# Side-chain edits in a minibinder against Group-specific protein

The target is Group-specific protein.

Target sequence: MKIWKRISDQGRHSIPLQPVLWIDGSKKENECPNIAVTLQIRSMYKEKFSYELIYDVNDILIIRIEVENKGMEMISRVVVSHMIRDYFAYIPNSLKADKGMSEFLFQLVRWRIDNLLPDEKVELICKIKANKDKALKNALFQATYTFQYNGVSYGPLQTNEVVVRQ

Starting binder sequence: QTREEGAADMKEDSRREIARFERKAKAAGEGTPLAYEYEQLVKLFQRVVADDSPNEVAALHTALKKFL

Predicted structure:
Amino acid sequence: MKIWKRISDQGRHSIPLQPVLWIDGSKKENECPNIAVTLQIRSMYKEKFSYELIYDVNDILIIRIEVENKGMEMISRVVVSHMIRDYFAYIPNSLKADKGMSEFLFQLVRWRIDNLLPDEKVELICKIKANKDKALKNALFQATYTFQYNGVSYGPLQTNEVVVRQ
Amino acid sequence: QTREEGAADMKEDSRREIARFERKAKAAGEGTPLAYEYEQLVKLFQRVVADDSPNEVAALHTALKKFL
């Protein structure tokens, strides 16, 4: 069994937090972090982000990842990693983040945030389009994240899912 | 198992993935699009092995395994 521990369901989103990885066997029930990491998508030609989308091969899609500290203490060392399927192509220079450092490398979106104060909410966006040279498929998008809170490391945890259909 | 031990397990798995994808890249033929994709996966797993932070190892390794 991996030693990475799970957090009990603590989120204010409709999507519960992933289990906390236990460090040295301890569990901090009274200090469960209230973090929300949310993945959404929209067509460039629509204003509203959603958790599902029916896309056309000519669509430009905008992926949004949001990190919100809903707790009373700072969270730190947030790392978000998201692999984009090869039937989508990243649009160069489209990666933007409110805070921290972000990079795109070989289908990987990686985002590091050193700290996030109580009530702070930050986003990252990037643009993708269908790769016309690959078979188009229904796709499930879900990012992975880790963070630290009060000296304890949490994760790997998963965001909500986003379903993209053709 | 400690956080460091968990990260060490993920690095060990990554070393196995590196060897596997290096073999697949050679079998696909140097310079082919498929070989390029396997070589990119090798580079990403090499980043897992090289990272000194258990949190960063966990985030990247988990994302890569879900991609596969």

All structures and outcomes described here come from computation rather than experiment.

## 1. Q40→K

Q40, in the binder's second helix, rests against target F106. The Q40→K form is predicted to grip the target less tightly, so the starting design remains the parent sequence. The mutant cannot be placed reliably on the target. A full charge may be unwelcome beside the phenyl ring.

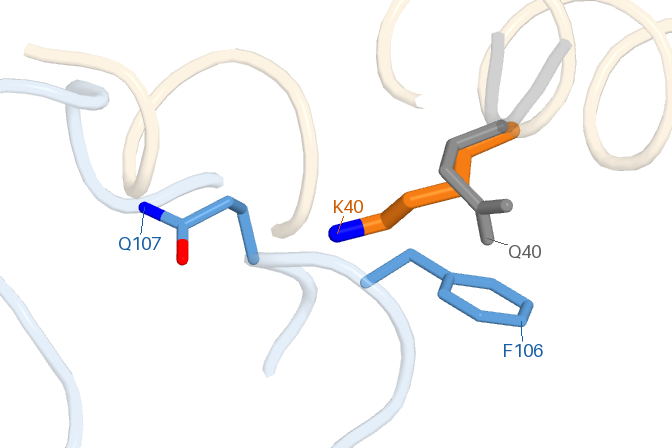
Q40→K overlaid on the parent pose, with the old side chain in gray, the new one in orange and target F106 and Q107 in blue. Each close-up shows one of several predicted models, with close polar atoms joined by dashes; only those that persist from model to model count as bonds in the text.

## 2. R3→K/L64→V

R3, in the first helix, touches target W4 and S153, while L64, in the third, meets target M83. For the binder carrying R3→K/L64→V, predicted association is disfavored relative to the parent sequence. No dependable binding geometry emerges, and neither edit can be singled out as the cause.

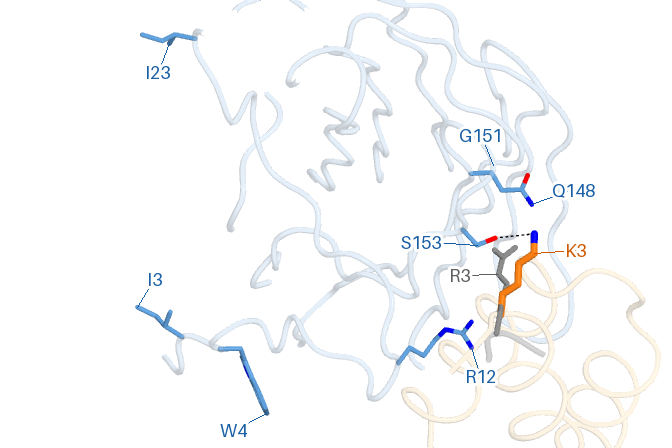
R3→K with nearby target residues, including W4, Q148 and S153.

## 3. F67→Y

F67, near the end of the third helix, lies against target M83 and R85. With F67→Y, the binder is predicted to bind more tightly, and the edit is kept. The binder shifts, and tyrosine touches target M83, F106 and Q107 while the backbone hydrogen bond to R85 persists. A ring with a polar tip probably suits this partly polar patch.

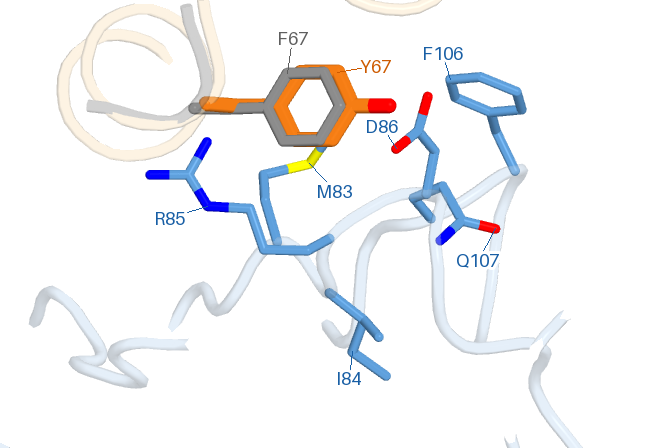
F67→Y among target M83, R85, D86, F106 and Q107.

## 4. E37→K

E37, in the second helix, touches target F106 and pairs with K134, but also sits near the target's acidic D86. E37→K brings a predicted gain in affinity and joins the parent sequence. Lysine forms a salt bridge with D86 and still touches F106. Binder Y67 now hydrogen bonds to D86, and binder L44 reaches target L105. Turning repulsion into attraction is the likely benefit.

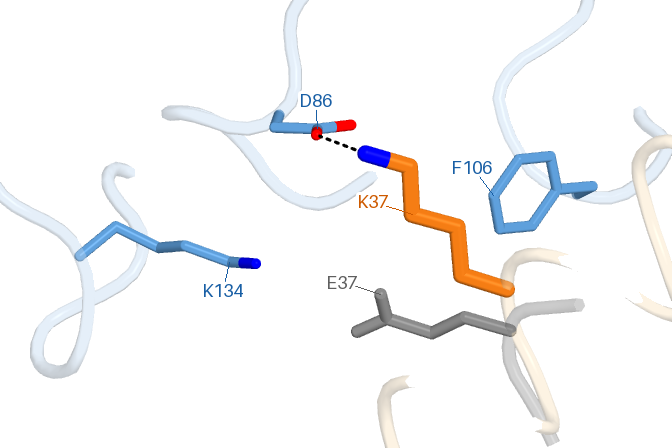
E37→K with target D86, F106 and K134.

## 5. L60→D

L60, midway along the third helix, makes a hydrophobic contact with target L108. The L60→D form grips far more tightly in the model and becomes the parent sequence. Aspartate hydrogen bonds to target S81 and forms a salt bridge with target R110. It apparently satisfies polar neighbors to which leucine offers little.

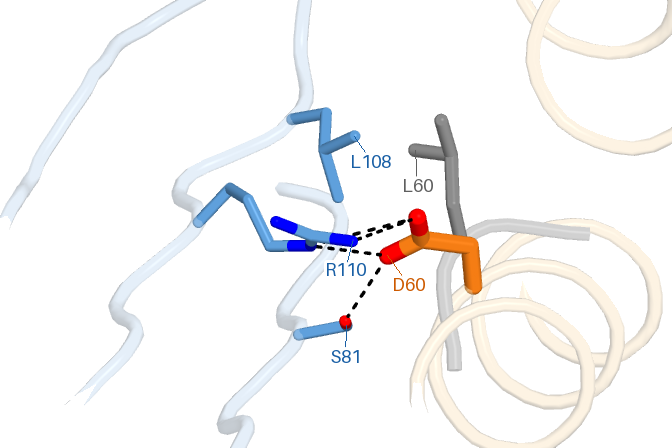
L60→D with target S81, L108 and R110.

## 6. E56→W

E56, in the third helix, touches target V79 and forms salt bridges with target R110 and R112. With E56→W, computed association is less favorable than for the parent sequence. Tryptophan lies against V79 and R112, but this packing probably cannot repay the loss of charge pairing.

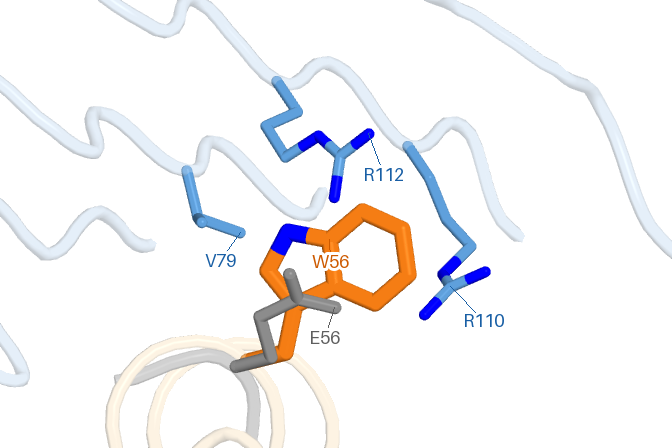
E56→W with target V79, R110 and R112.

## 7. D9→E

D9, in the first helix, leans on target W4 and hydrogen bonds to it. With D9→E, the binder is expected to bind about as tightly, and the parent sequence stands. Glutamate finds no lasting partner on the target, which suggests that the original contact contributes little.

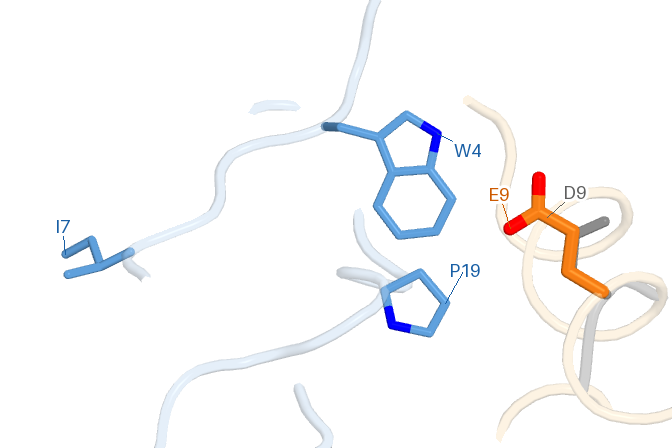
D9→E with target W4, I7 and P19.

## 8. Y67→M

Binder Y67 nestles among target M83, D86, F106 and Q107, hydrogen bonding to D86. Y67→M causes a large predicted loss of affinity. The binder shifts, methionine touches only target M83 and R85, and binder K37 and L41 part from F106. A flexible chain apparently cannot replace the ring and hydroxyl that organize this patch.

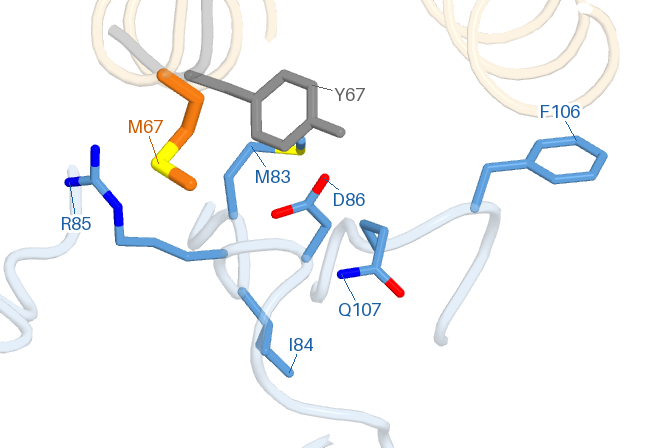
Y67→M among target M83, R85, D86, F106 and Q107.

## 9. T62→P

T62, within the third helix, sits against target T144 and P156. The T62→P form is predicted to grip far less tightly. It has no trustworthy bound arrangement. Proline lacks the amide hydrogen needed for helical hydrogen bonding, so it may distort the binder's main contact helix.

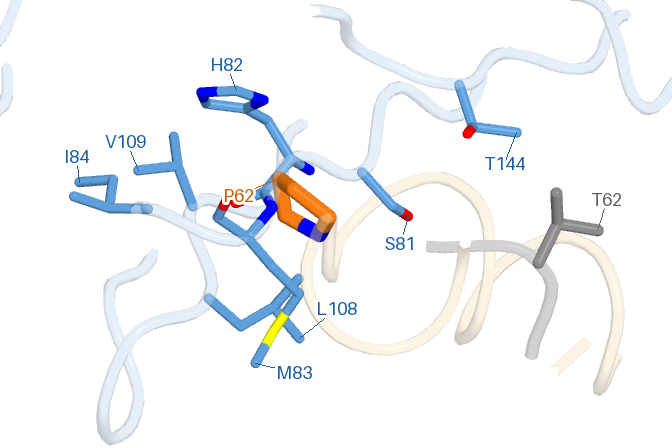
T62→P overlaid on the parent pose, with target S81, H82, M83 and T144.

## 10. A63→Y

A63, also in the third helix, fits against target S81. For the binder carrying A63→Y, modelled association is strongly disfavored relative to the parent sequence. The mutant's placement is uncertain, but a plausible explanation is that tyrosine cannot fit where the helix closely approaches the target strand.

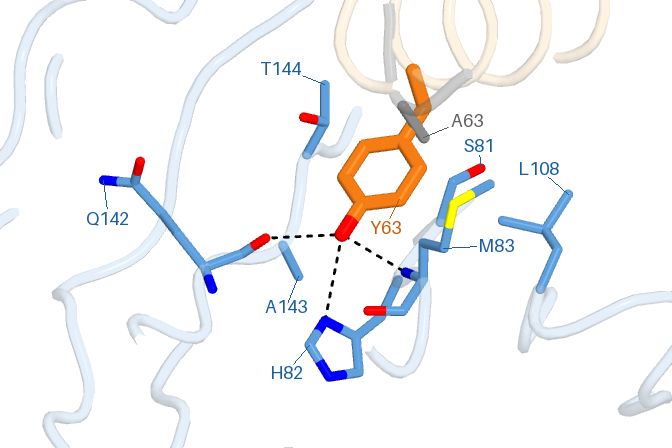
A63→Y with target S81, M83, L108 and T144.

## 11. Y67→D

Here aspartate replaces the binder tyrosine that touches target M83, D86, F106 and Q107. With Y67→D, the binder is predicted to bind much more weakly. No reliable complex results. Aspartate gives up the aromatic surface and would probably be repelled by D86.

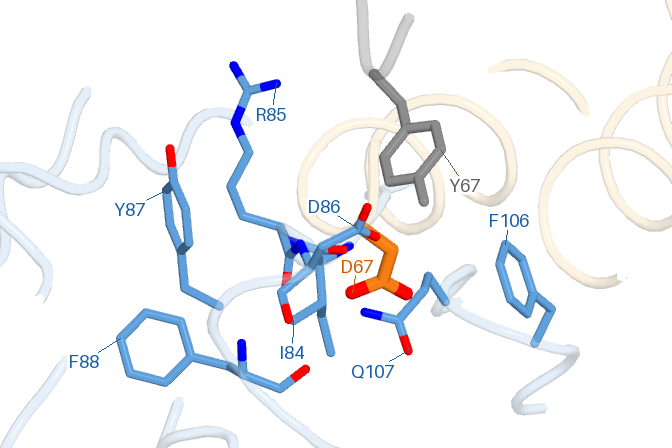
Y67→D overlaid on the parent pose, with target R85, D86, F106 and Q107.

## 12. G6→K

G6, in the first helix, only grazes target W4 and W22. G6→K leaves predicted affinity roughly unchanged and is not kept. Lysine makes no persistent target contact. The binder shifts, its R3 and A58 leave W22, and R3 loses a hydrogen bond to target S153. This edge of the interface seems to tolerate rearrangement.

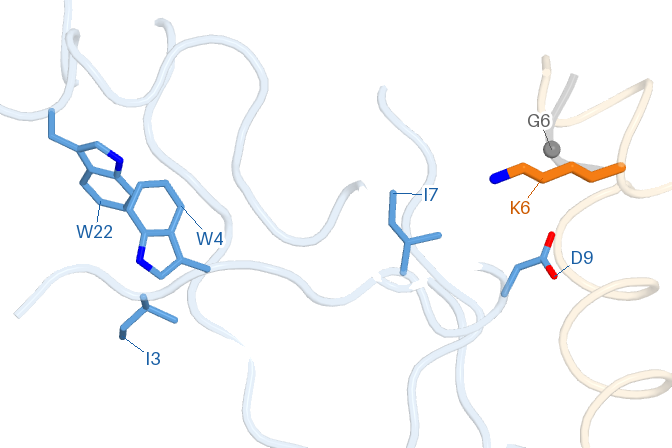
G6→K with target I3, W4 and W22.

## 13. D60→V

Binder D60 hydrogen bonds to target S81 and pairs with target R110. The D60→V form has a weaker predicted grip. Valine merely brushes target S81, L108 and R110. Like leucine, it can supply neither polar interaction, which supports the inference that this site rewards charge and hydrogen bonding.

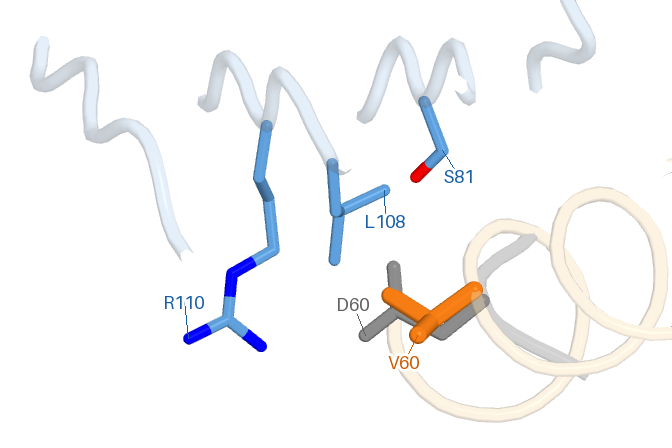
D60→V with target S81, L108 and R110.

## 14. L41→Y

L41, in the second helix, rests on target F106. For the L41→Y mutant, predicted association falls below that of the parent sequence. Tyrosine only skims target Q107, and the binder shifts. Some contacts form elsewhere, but binder K37 leaves F106 and binder Y67 loses its hold on target D86. The larger ring may unsettle these neighbors.

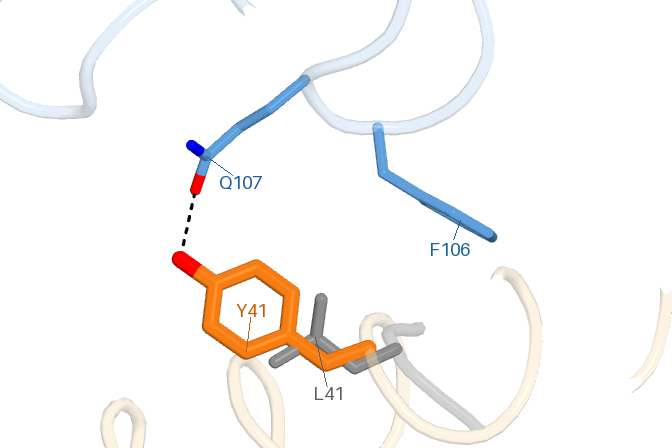
L41→Y with target F106 and Q107.

## 15. K66→R

K66, in the third helix, touches target Q158 and hydrogen bonds to target Q142, with a backbone hydrogen bond to R85. With K66→R, modelled binding is about as tight, and lysine stays. Arginine hydrogen bonds to both glutamines but lacks the bond to R85, in what looks like an even exchange.

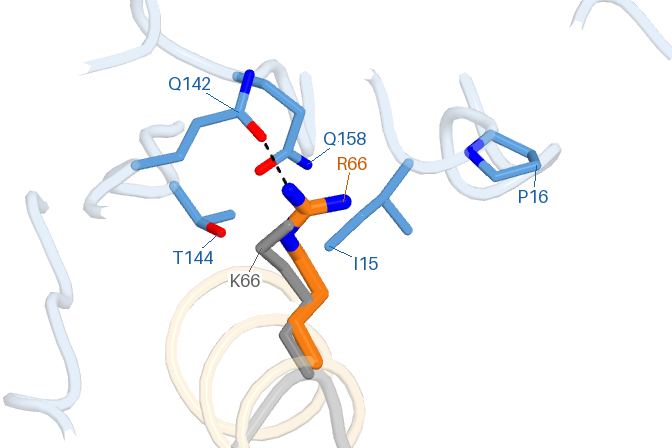
K66→R with target Q142, T144 and Q158.

## 16. R3→P/D51→F

Binder R3 touches target W22 and hydrogen bonds to target S153. D51, in the loop before the third helix, now scarcely reaches target R110. R3→P/D51→F yields a predicted affinity gain, and both edits are carried forward. Proline still touches S153, phenylalanine lies against R110, and binder N55 gains a hydrogen bond to the backbone of target F147. An aromatic ring can pair well with arginine, and proline is often tolerated at the start of a helix, but the edits' contributions cannot be separated.

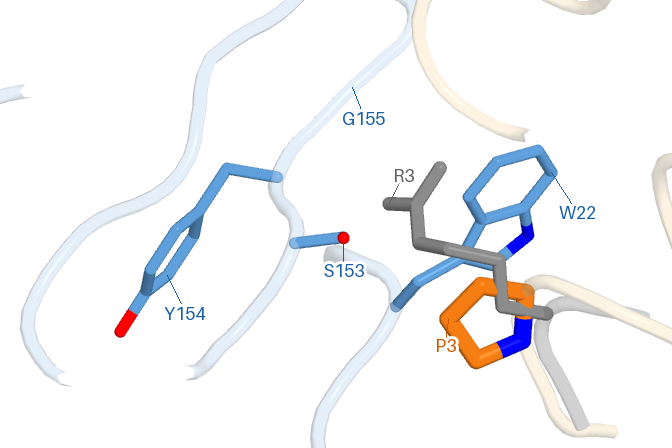
R3→P with target W22, S153 and Y154.

## 17. L41→I/P54→L

Binder L41 contacts target F106, whereas P54, at the start of the third helix, has no stable target partner. The L41→I/P54→L form is predicted to grip about as tightly, and neither edit is kept. Isoleucine hardly reaches F106, while the new leucine meets target W4. Packing against target S153 and R110 also diminishes, so gains and losses may cancel.

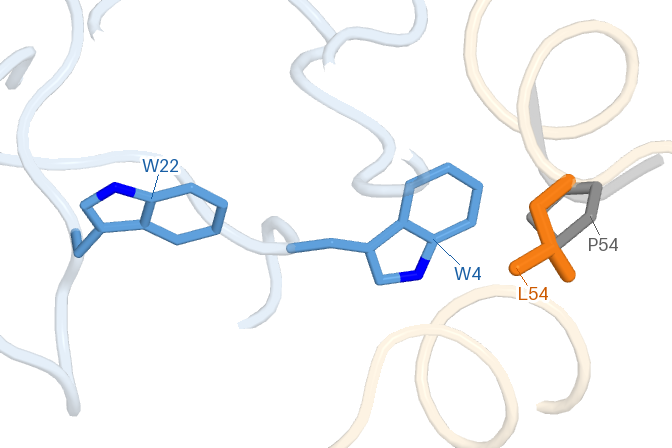
P54→L with target W4 and W22.

## What the target wants from a binder

The best design is mutant 16, which carries R3→P/E37→K/D51→F/L60→D/F67→Y. It is predicted to bind far better than the starting design, and its interface is modelled with confidence.

Final binder sequence: QTPEEGAADMKEDSRREIARFERKAKAAGEGTPLAYKYEQLVKLFQRVVAFDSPNEVAADHTALKKYL

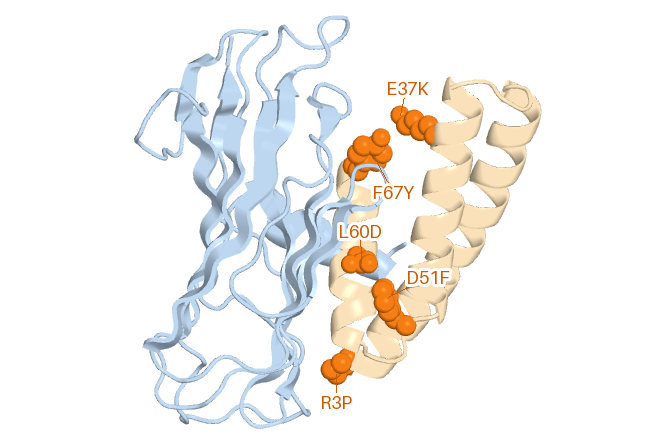
The final complex, with the target in pale blue, the binder in pale orange and side chains that differ from the start as orange spheres.

The predictions favor an intact third helix laid along the target's strands, with charges matched locally. Acidic residues suit binder positions 56 and 60, which both pair with target R110 and also engage R112 and S81, respectively. Position 37 does better with lysine, facing target D86.

Around target M83 and F106, the models favor tyrosine at binder position 67, where it combines aromatic packing with a hydrogen bond to D86. Binder L41, L44 and L64 supply hydrophobic contact nearby. Proline at 3 and phenylalanine at 51 are supported only as a pair, while positions 6, 9 and 66 tolerate the edits tried.

The predictions argue against proline at binder position 62, tyrosine's bulk at 41 or 63, lysine at 40, hydrophobic replacements for the acids at 56 and 60, and loss of the ring at 67.